The binder covers a patch of strands and adjoining loops on a YtkA-like domain-containing protein from Photobacterium. This surface mixes exposed isoleucines with charged and polar groups, and the starting design, a 72-residue minibinder, lays its first and third helices across it.

Target sequence: MLYKYMIITLLVLMNSPSMASSTLPVIVKTSQHNITAEPIELPIILNKIHSWVIHIDDTTGQPVQGLEFQIKGGMPAHQHGLPTQPQLINEPKPGEYIIDGVKFNMYGKWQIELIDLNPNSQFHHKIEFDLDHDNTK

Starting binder: DEKLARLFIPLRLAIRKRFEELDEQGRIPTEETAKKILDEMKRIMKENGVDDEKMLKGVMKTINYYYNYFRQ

In silico complex, binder last:
Amino acid sequence: MLYKYMIITLLVLMNSPSMASSTLPVIVKTSQHNITAEPIELPIILNKIHSWVIHIDDTTGQPVQGLEFQIKGGMPAHQHGLPTQPQLINEPKPGEYIIDGVKFNMYGKWQIELIDLNPNSQFHHKIEFDLDHDNTK
Amino acid sequence: DEKLARLFIPLRLAIRKRFEELDEQGRIPTEETAKKILDEMKRIMKENGVDDEKMLKGVMKTINYYYNYFRQ
């Protein structure tokens, strides 16, 4: 089930306390940005290094170009990070960013943070993603 | 343009595959193997009519990432 615009309705309709959907793409909407993130190929395989594509628009739907950010991640429930250091490689199309070096070593909830290293920047976003058998194979 | 968009993801997948093949053989990447992979990616770009500096820089960054990753 897609979370396009019915988050509250979905929770009511599903009657499930943790529909830990591993829905891809992951969609994050903030007051400043609309972010869509997904791996470049499926399924996600545990312990296999791979790449993600992240698309970033402003709230008017225009691509946000020229970002340079660091990727950090981990599992909040398990207090450990990603087994690798993912890197922003380039921006092949306006607002579309390629990340190499993503690897997940456990099932569960992962958090990926995108952080601009510029101290004057307020660019900092969290992408949460539930890894389960539906998107691992 | 359209040719660039169609190659960007496949080239990245091919690069990862080359390094994984070395790893499966128990081989550690060297500067020579990284250069052979780069030359193969350049050949693929040329065969598809792509001569784009931005794409080449991305290819080189991806190769450098996997080179360092598989050497640890």

All structures and binding effects here are computed estimates that still await experimental confirmation.

## Trial 1: F8L, L13V, Y65R

Against the starting design, the first incumbent, this variant loses heavily on predicted affinity. In the incumbent, Phe8 rests on target Asn90, Pro92 and Ile98, and Leu13 on target Ile40 and Glu41. Binder Tyr65 lies against target Gln85, Gln87 and Gly101 and hydrogen-bonds to the Gln85 backbone. With two hydrophobic side chains shortened and a ring exchanged for a flexible cation, the binder cannot be placed reliably. No single change can be blamed.

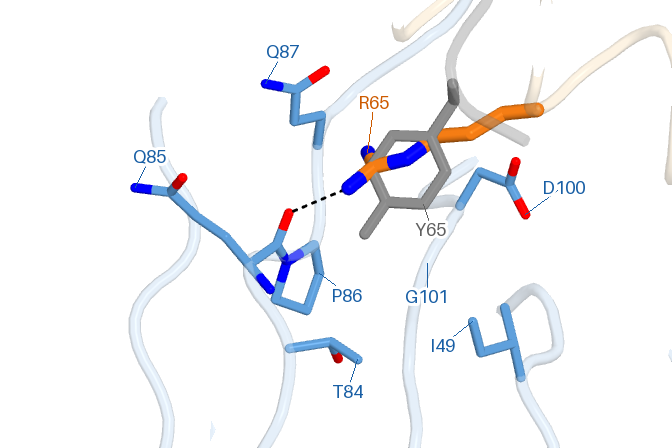
Y65R beside target Ile49, Gln85, Gln87 and Gly101, with the old side chain gray, the new one orange and target residues blue. Dashes in these pictures mark polar contacts in a single prediction; some don't hold up in repeat predictions, and the text doesn't count them.

## Trial 2: L13E, K61N, Y65I

If these changes are engineered into the binder, the target is expected to find it a far looser partner. L13E brings a negative charge toward target Glu41, K61N shortens a side chain that hydrogen-bonds to the backbone of target Ile89, and Y65I removes the tyrosine ring. Each could hurt, but no dependable binding arrangement emerges to distinguish them.

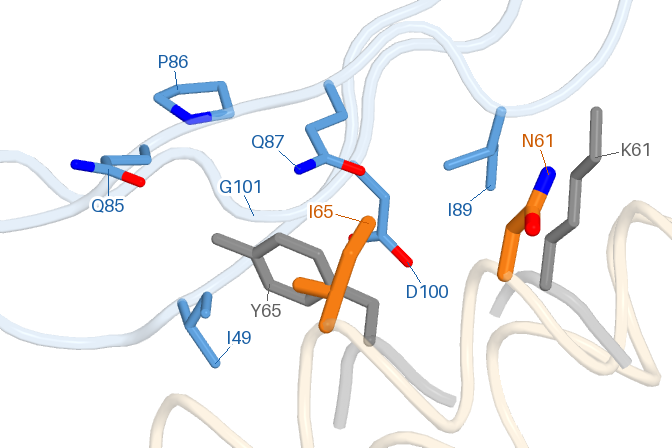
Y65I and K61N with target Gln85, Gln87, Ile89 and Gly101.

## Trial 3: R16N, G58M, Y65S

The computed verdict on this variant: strongly destabilizing for binding. R16N removes the charge that pairs with target Glu41, G58M adds bulk where glycine just grazes target Ile89 and Asn90, and Y65S leaves a much shorter side chain. The binder's placement is again uncertain. Every variant so far replaces binder Tyr65, making it a suspect.

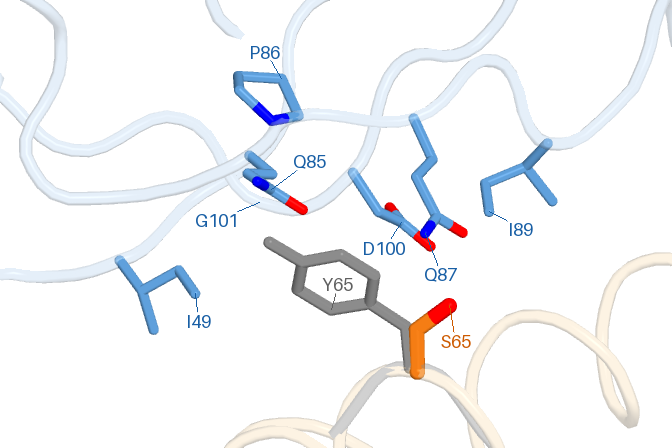
Y65S, laid onto the earlier design's pose, near target Gln85, Gln87 and Gly101.

## Trial 4: T30S, R43E, M60E

Should these changes be made, recognition of the target is predicted to deteriorate. None of the three positions touches the target consistently, before or after. Yet the interface shifts: helix 1 gains contacts, while binder Thr62 loses its packing against target Asp100, and binder Tyr65 against target Gln85. The new glutamates may disturb the helical bundle or repel the acidic target surface, but the contacts do not settle the cause.

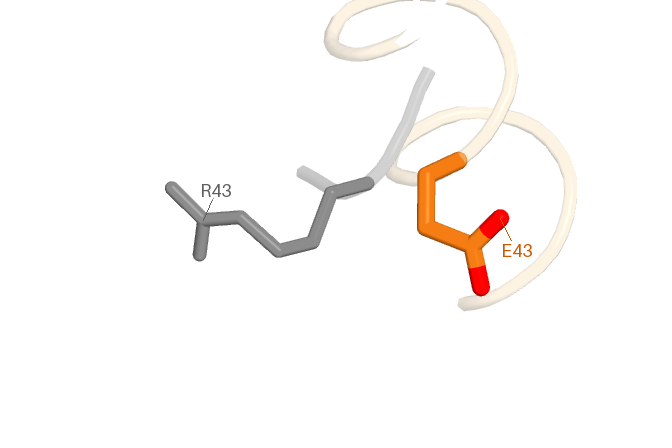
R43E, with no target residue close enough to draw.

## Trial 5: Y65S

Against the incumbent, Y65S loses by a wide margin on modelled affinity. This change alone is enough to leave the complex without a trustworthy geometry. Serine keeps a hydroxyl, but is probably too short to reach the backbone of target Gln85 or cover Gln87 and Gly101.

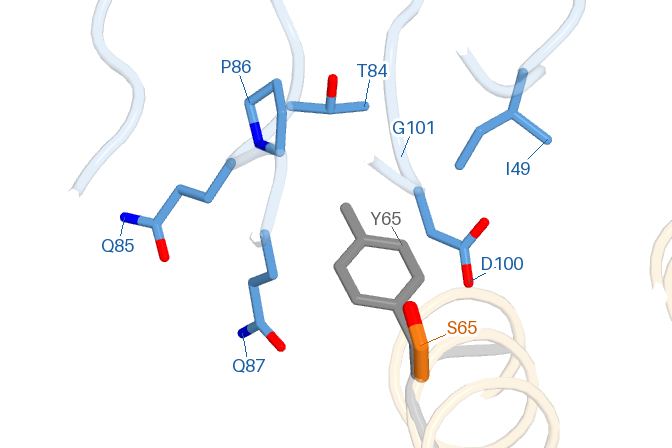
Y65S, overlaid on the earlier design's pose, with target Thr84, Gln85, Gln87 and Gly101.

## Trial 6: Y65F

With Y65F built in, the binder is predicted to be a much looser partner. Phenylalanine keeps the ring and lacks only the hydroxyl, yet no convincing placement survives. Together with the serine result, this suggests that the site needs both a ring and a polar group that reaches the backbone of target Gln85.

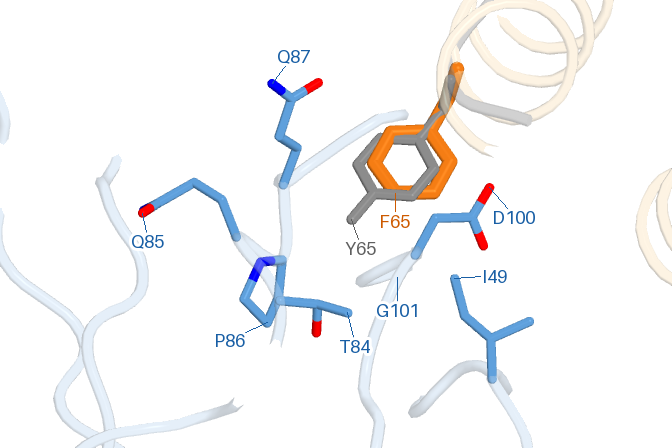
Y65F beside target Ile49, Gln85, Gln87 and Gly101.

## Trial 7: R12Q

The modelled verdict on R12Q: stabilizing for binding. Binder Arg12, on helix 1, forms a salt bridge with target Asp100. Glutamine gives that up, but stays against target Ile98 and Asp100 and hydrogen-bonds to Ser51 and Asp100. Binder Tyr66 also gains a hydrogen bond to target Asp100, and binder Lys61 one to the backbone of target Leu88. A smaller, neutral side chain may let both helices seat better. R12Q is carried forward.

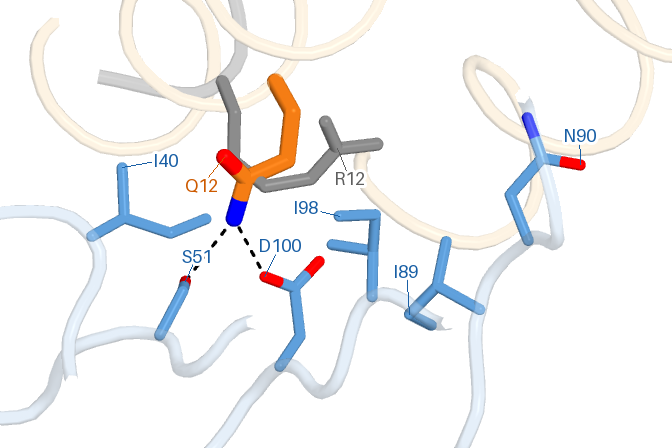
R12Q among target Ser51, Ile89, Ile98 and Asp100.

## Trial 8: Y65H

Should Y65H be made, computed recognition deteriorates sharply. Histidine touches target Pro86, Gln87 and Gly101, but loses tyrosine's contacts with target Ile49 and Gln85, including the backbone hydrogen bond. Although polar and aromatic, its ring seems too small to span the site.

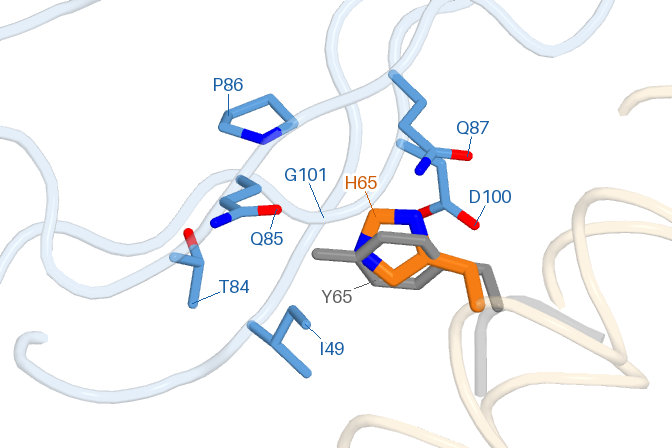
Y65H with target Ile49, Gln85, Pro86, Gln87 and Gly101.

## Trial 9: Y65W

Against the incumbent, Y65W wins on predicted affinity. Tryptophan lies against target Ile49, Gln87 and Gly101 and preserves the hydrogen bond to the Gln85 backbone. The indole offers a broad face and an NH donor, apparently the combination this site favors. Binder Arg16 also trades its contact with target Ile49 for a hydrogen bond to Ser51 and a salt bridge with Asp100. Y65W joins the incumbent.

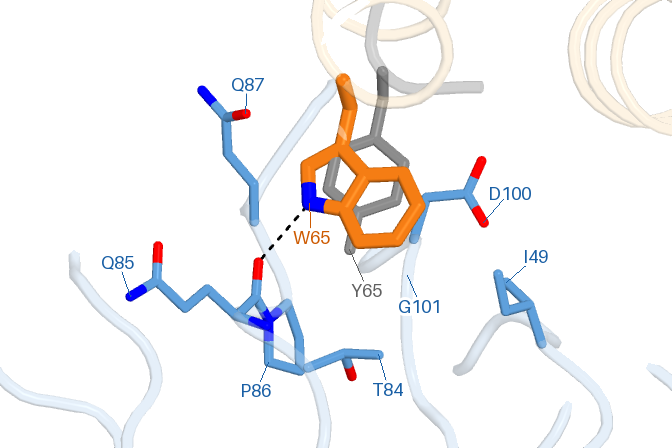
Y65W beside target Ile49, Gln85, Gln87 and Gly101.

## Trial 10: A5S, K54N, Y66H

If these changes are introduced, the target is expected to find the binder a tighter partner. Binder Ala5 touches target Pro92 and Lys93; serine keeps the latter contact and hydrogen-bonds to target Glu96. K54N gives up a salt bridge with target Glu91, retains the bond to its backbone and adds one to target Asn90. Y66H loses a hydrogen bond to target Asp100 and only brushes Ile49, which binder Arg16 and Phe70 now cover. The credit cannot be divided, and all three changes are kept.

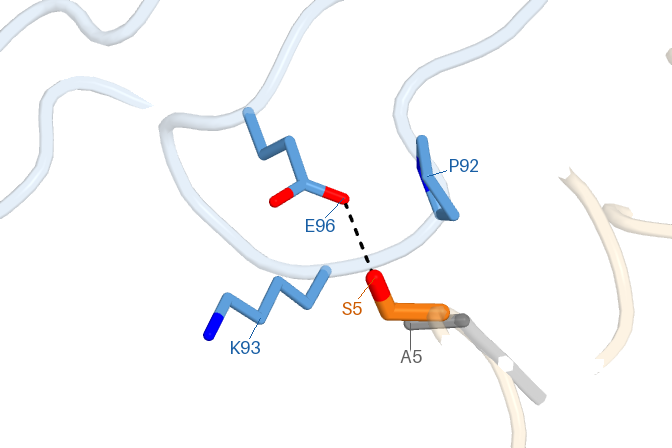
A5S with target Pro92, Lys93 and Glu96.

## Trial 11: R18K

The computed verdict on R18K: essentially neutral for binding. Neither side chain makes lasting contact with the target, and the positive charge is conserved. The incumbent stays.

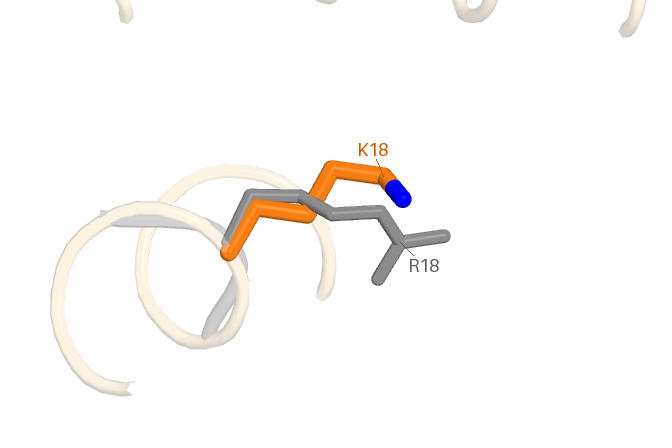
R18K, with no target residue near enough to show.

## Trial 12: L13F

With L13F, recognition is predicted to continue roughly unaltered. Binder Leu13 now touches only target Glu41, whereas phenylalanine also reaches Ile40. That gain may be offset elsewhere, as binder Ser5 loses its bond to target Glu96 and binder Phe8 leaves target Pro92. The change is not adopted.

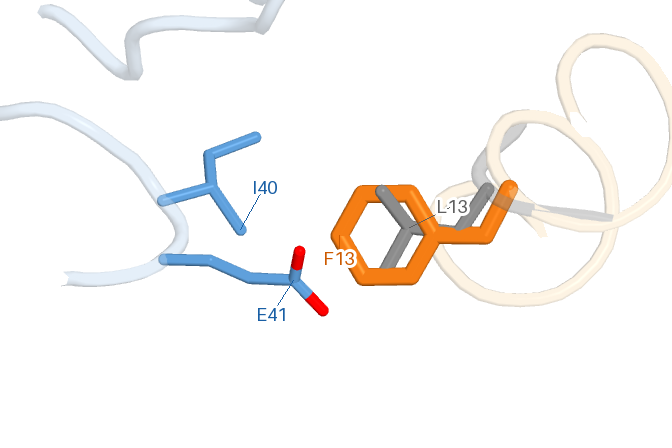
L13F next to target Ile40 and Glu41.

## Trial 13: P10F, Q12V, L13F

Against the incumbent, this variant wins on computed affinity. Binder Val12 gives up glutamine's hydrogen bonds to target Ser51 and Asp100 but keeps a nonpolar contact with Ile89, while binder His66 picks up a bond to target Asp100. Binder Phe13 again reaches target Ile40. Binder position 10 stays off the interface, although replacing proline may steady helix 1. Since L13F alone ties, the gain probably involves P10F, Q12V or the combination. All three enter the incumbent.

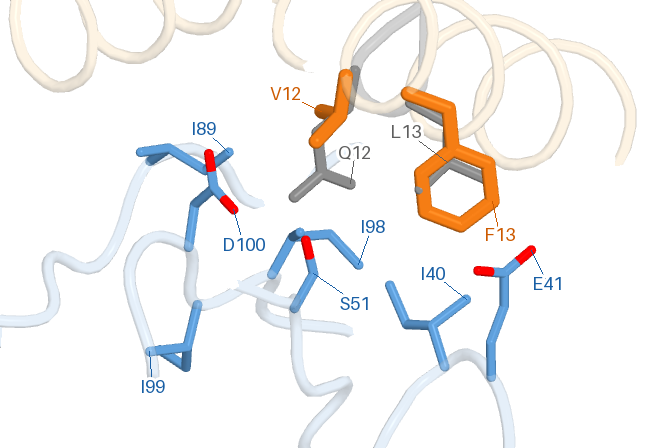
Q12V and L13F with target Ile40, Glu41, Ser51, Ile89 and Asp100.

## Trial 14: F13L, T30S, F70Y

If these changes are made, the binder is expected to remain much the same partner. Binder Leu13 loses target Ile40, Ser30 sits in a binder loop off the interface, and either ring at binder position 70 only skims target Ile49. Binder Arg16 also loses its links to target Ile49, Ser51 and Asp100. The contacts do not explain why these losses cost so little. The incumbent stands.

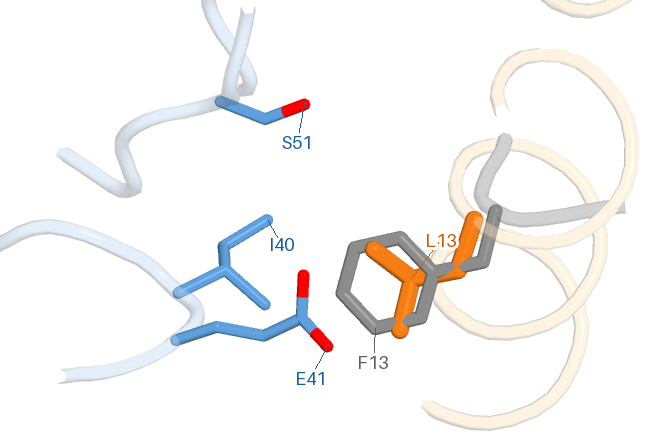
F13L near target Ile40, Glu41 and Ser51.

## Trial 15: N54L

The modelled verdict on N54L: about neutral for binding. Binder Asn54 hydrogen-bonds to target Asn90 and the Glu91 backbone, while leucine merely grazes Asn90. Those bonds may be worth little more than the bonds to water they replace. Asparagine is retained.

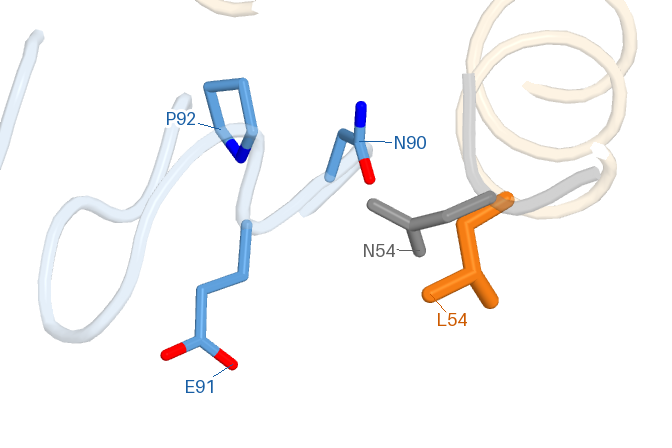
N54L beside target Asn90, Glu91 and Pro92.

## Trial 16: K3Q, E53A, F70Y

Should these changes be made, predicted recognition stays much as it is. Binder positions 3 and 53 have no persistent target contact, and Tyr70, like Phe70, hardly meets target Ile49. Binder Arg16 again loses its bonds to target Ser51 and Asp100 without evident cost. The incumbent is unchanged.

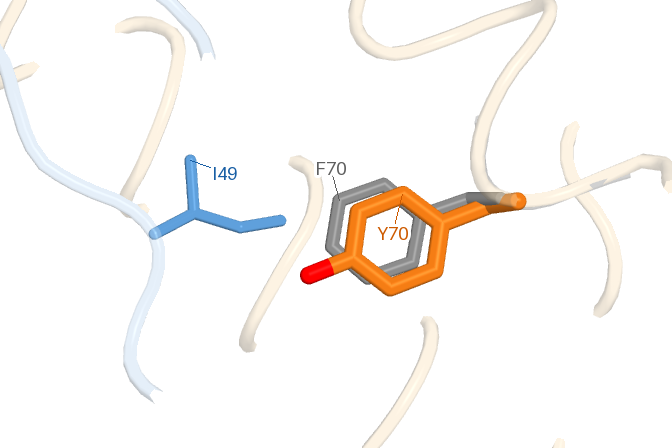
F70Y with target Ile49.

## The final design

The best design overall comes from trial 13. It carries A5S, P10F, R12V, L13F, K54N, Y65W and Y66H, and is predicted to bind far better than the start.

Final binder: DEKLSRLFIFLVFAIRKRFEELDEQGRIPTEETAKKILDEMKRIMKENGVDDENMLKGVMKTINWHYNYFRQ

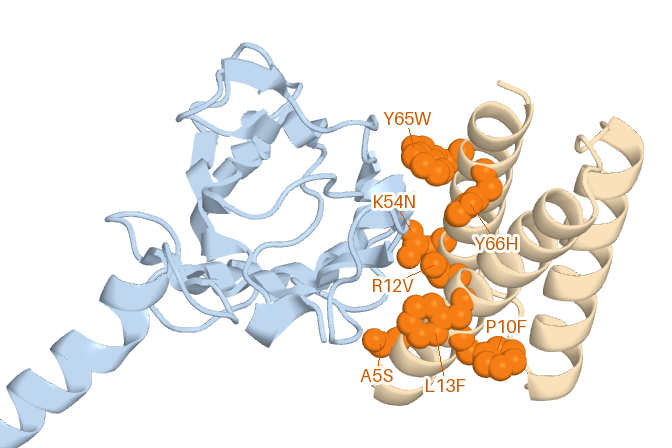
The whole final complex, with the target pale blue, the binder pale orange and side chains that differ from the start as orange spheres.

## What this target wants

Above all, the predictions favor a large aromatic side chain at binder position 65 that can hydrogen-bond to the backbone of target Gln85. Tryptophan does best, followed by tyrosine. Around it on helix 3, Lys61 and Thr62 cover target Ile89, His66 bonds to target Asp100, and Tyr69 meets target Ile49, Thr84 and Lys103, though none of these is tested alone.

On helix 1, the favored design sets nonpolar Phe8, Ile9, Val12 and Phe13 against target Ile40, Ile89 and Ile98. Binder position 12 appears to prefer something neutral and smaller than arginine, while position 13 accepts leucine or phenylalanine. Binder Ser5, Arg16 and Asn54 add polar contacts, although those of the last two seem dispensable.

The predictions argue against serine, histidine or phenylalanine at binder position 65. Arginine and isoleucine there are also suspect, as are glutamates at binder positions 13, 43 and 60, but that evidence comes only from combined changes.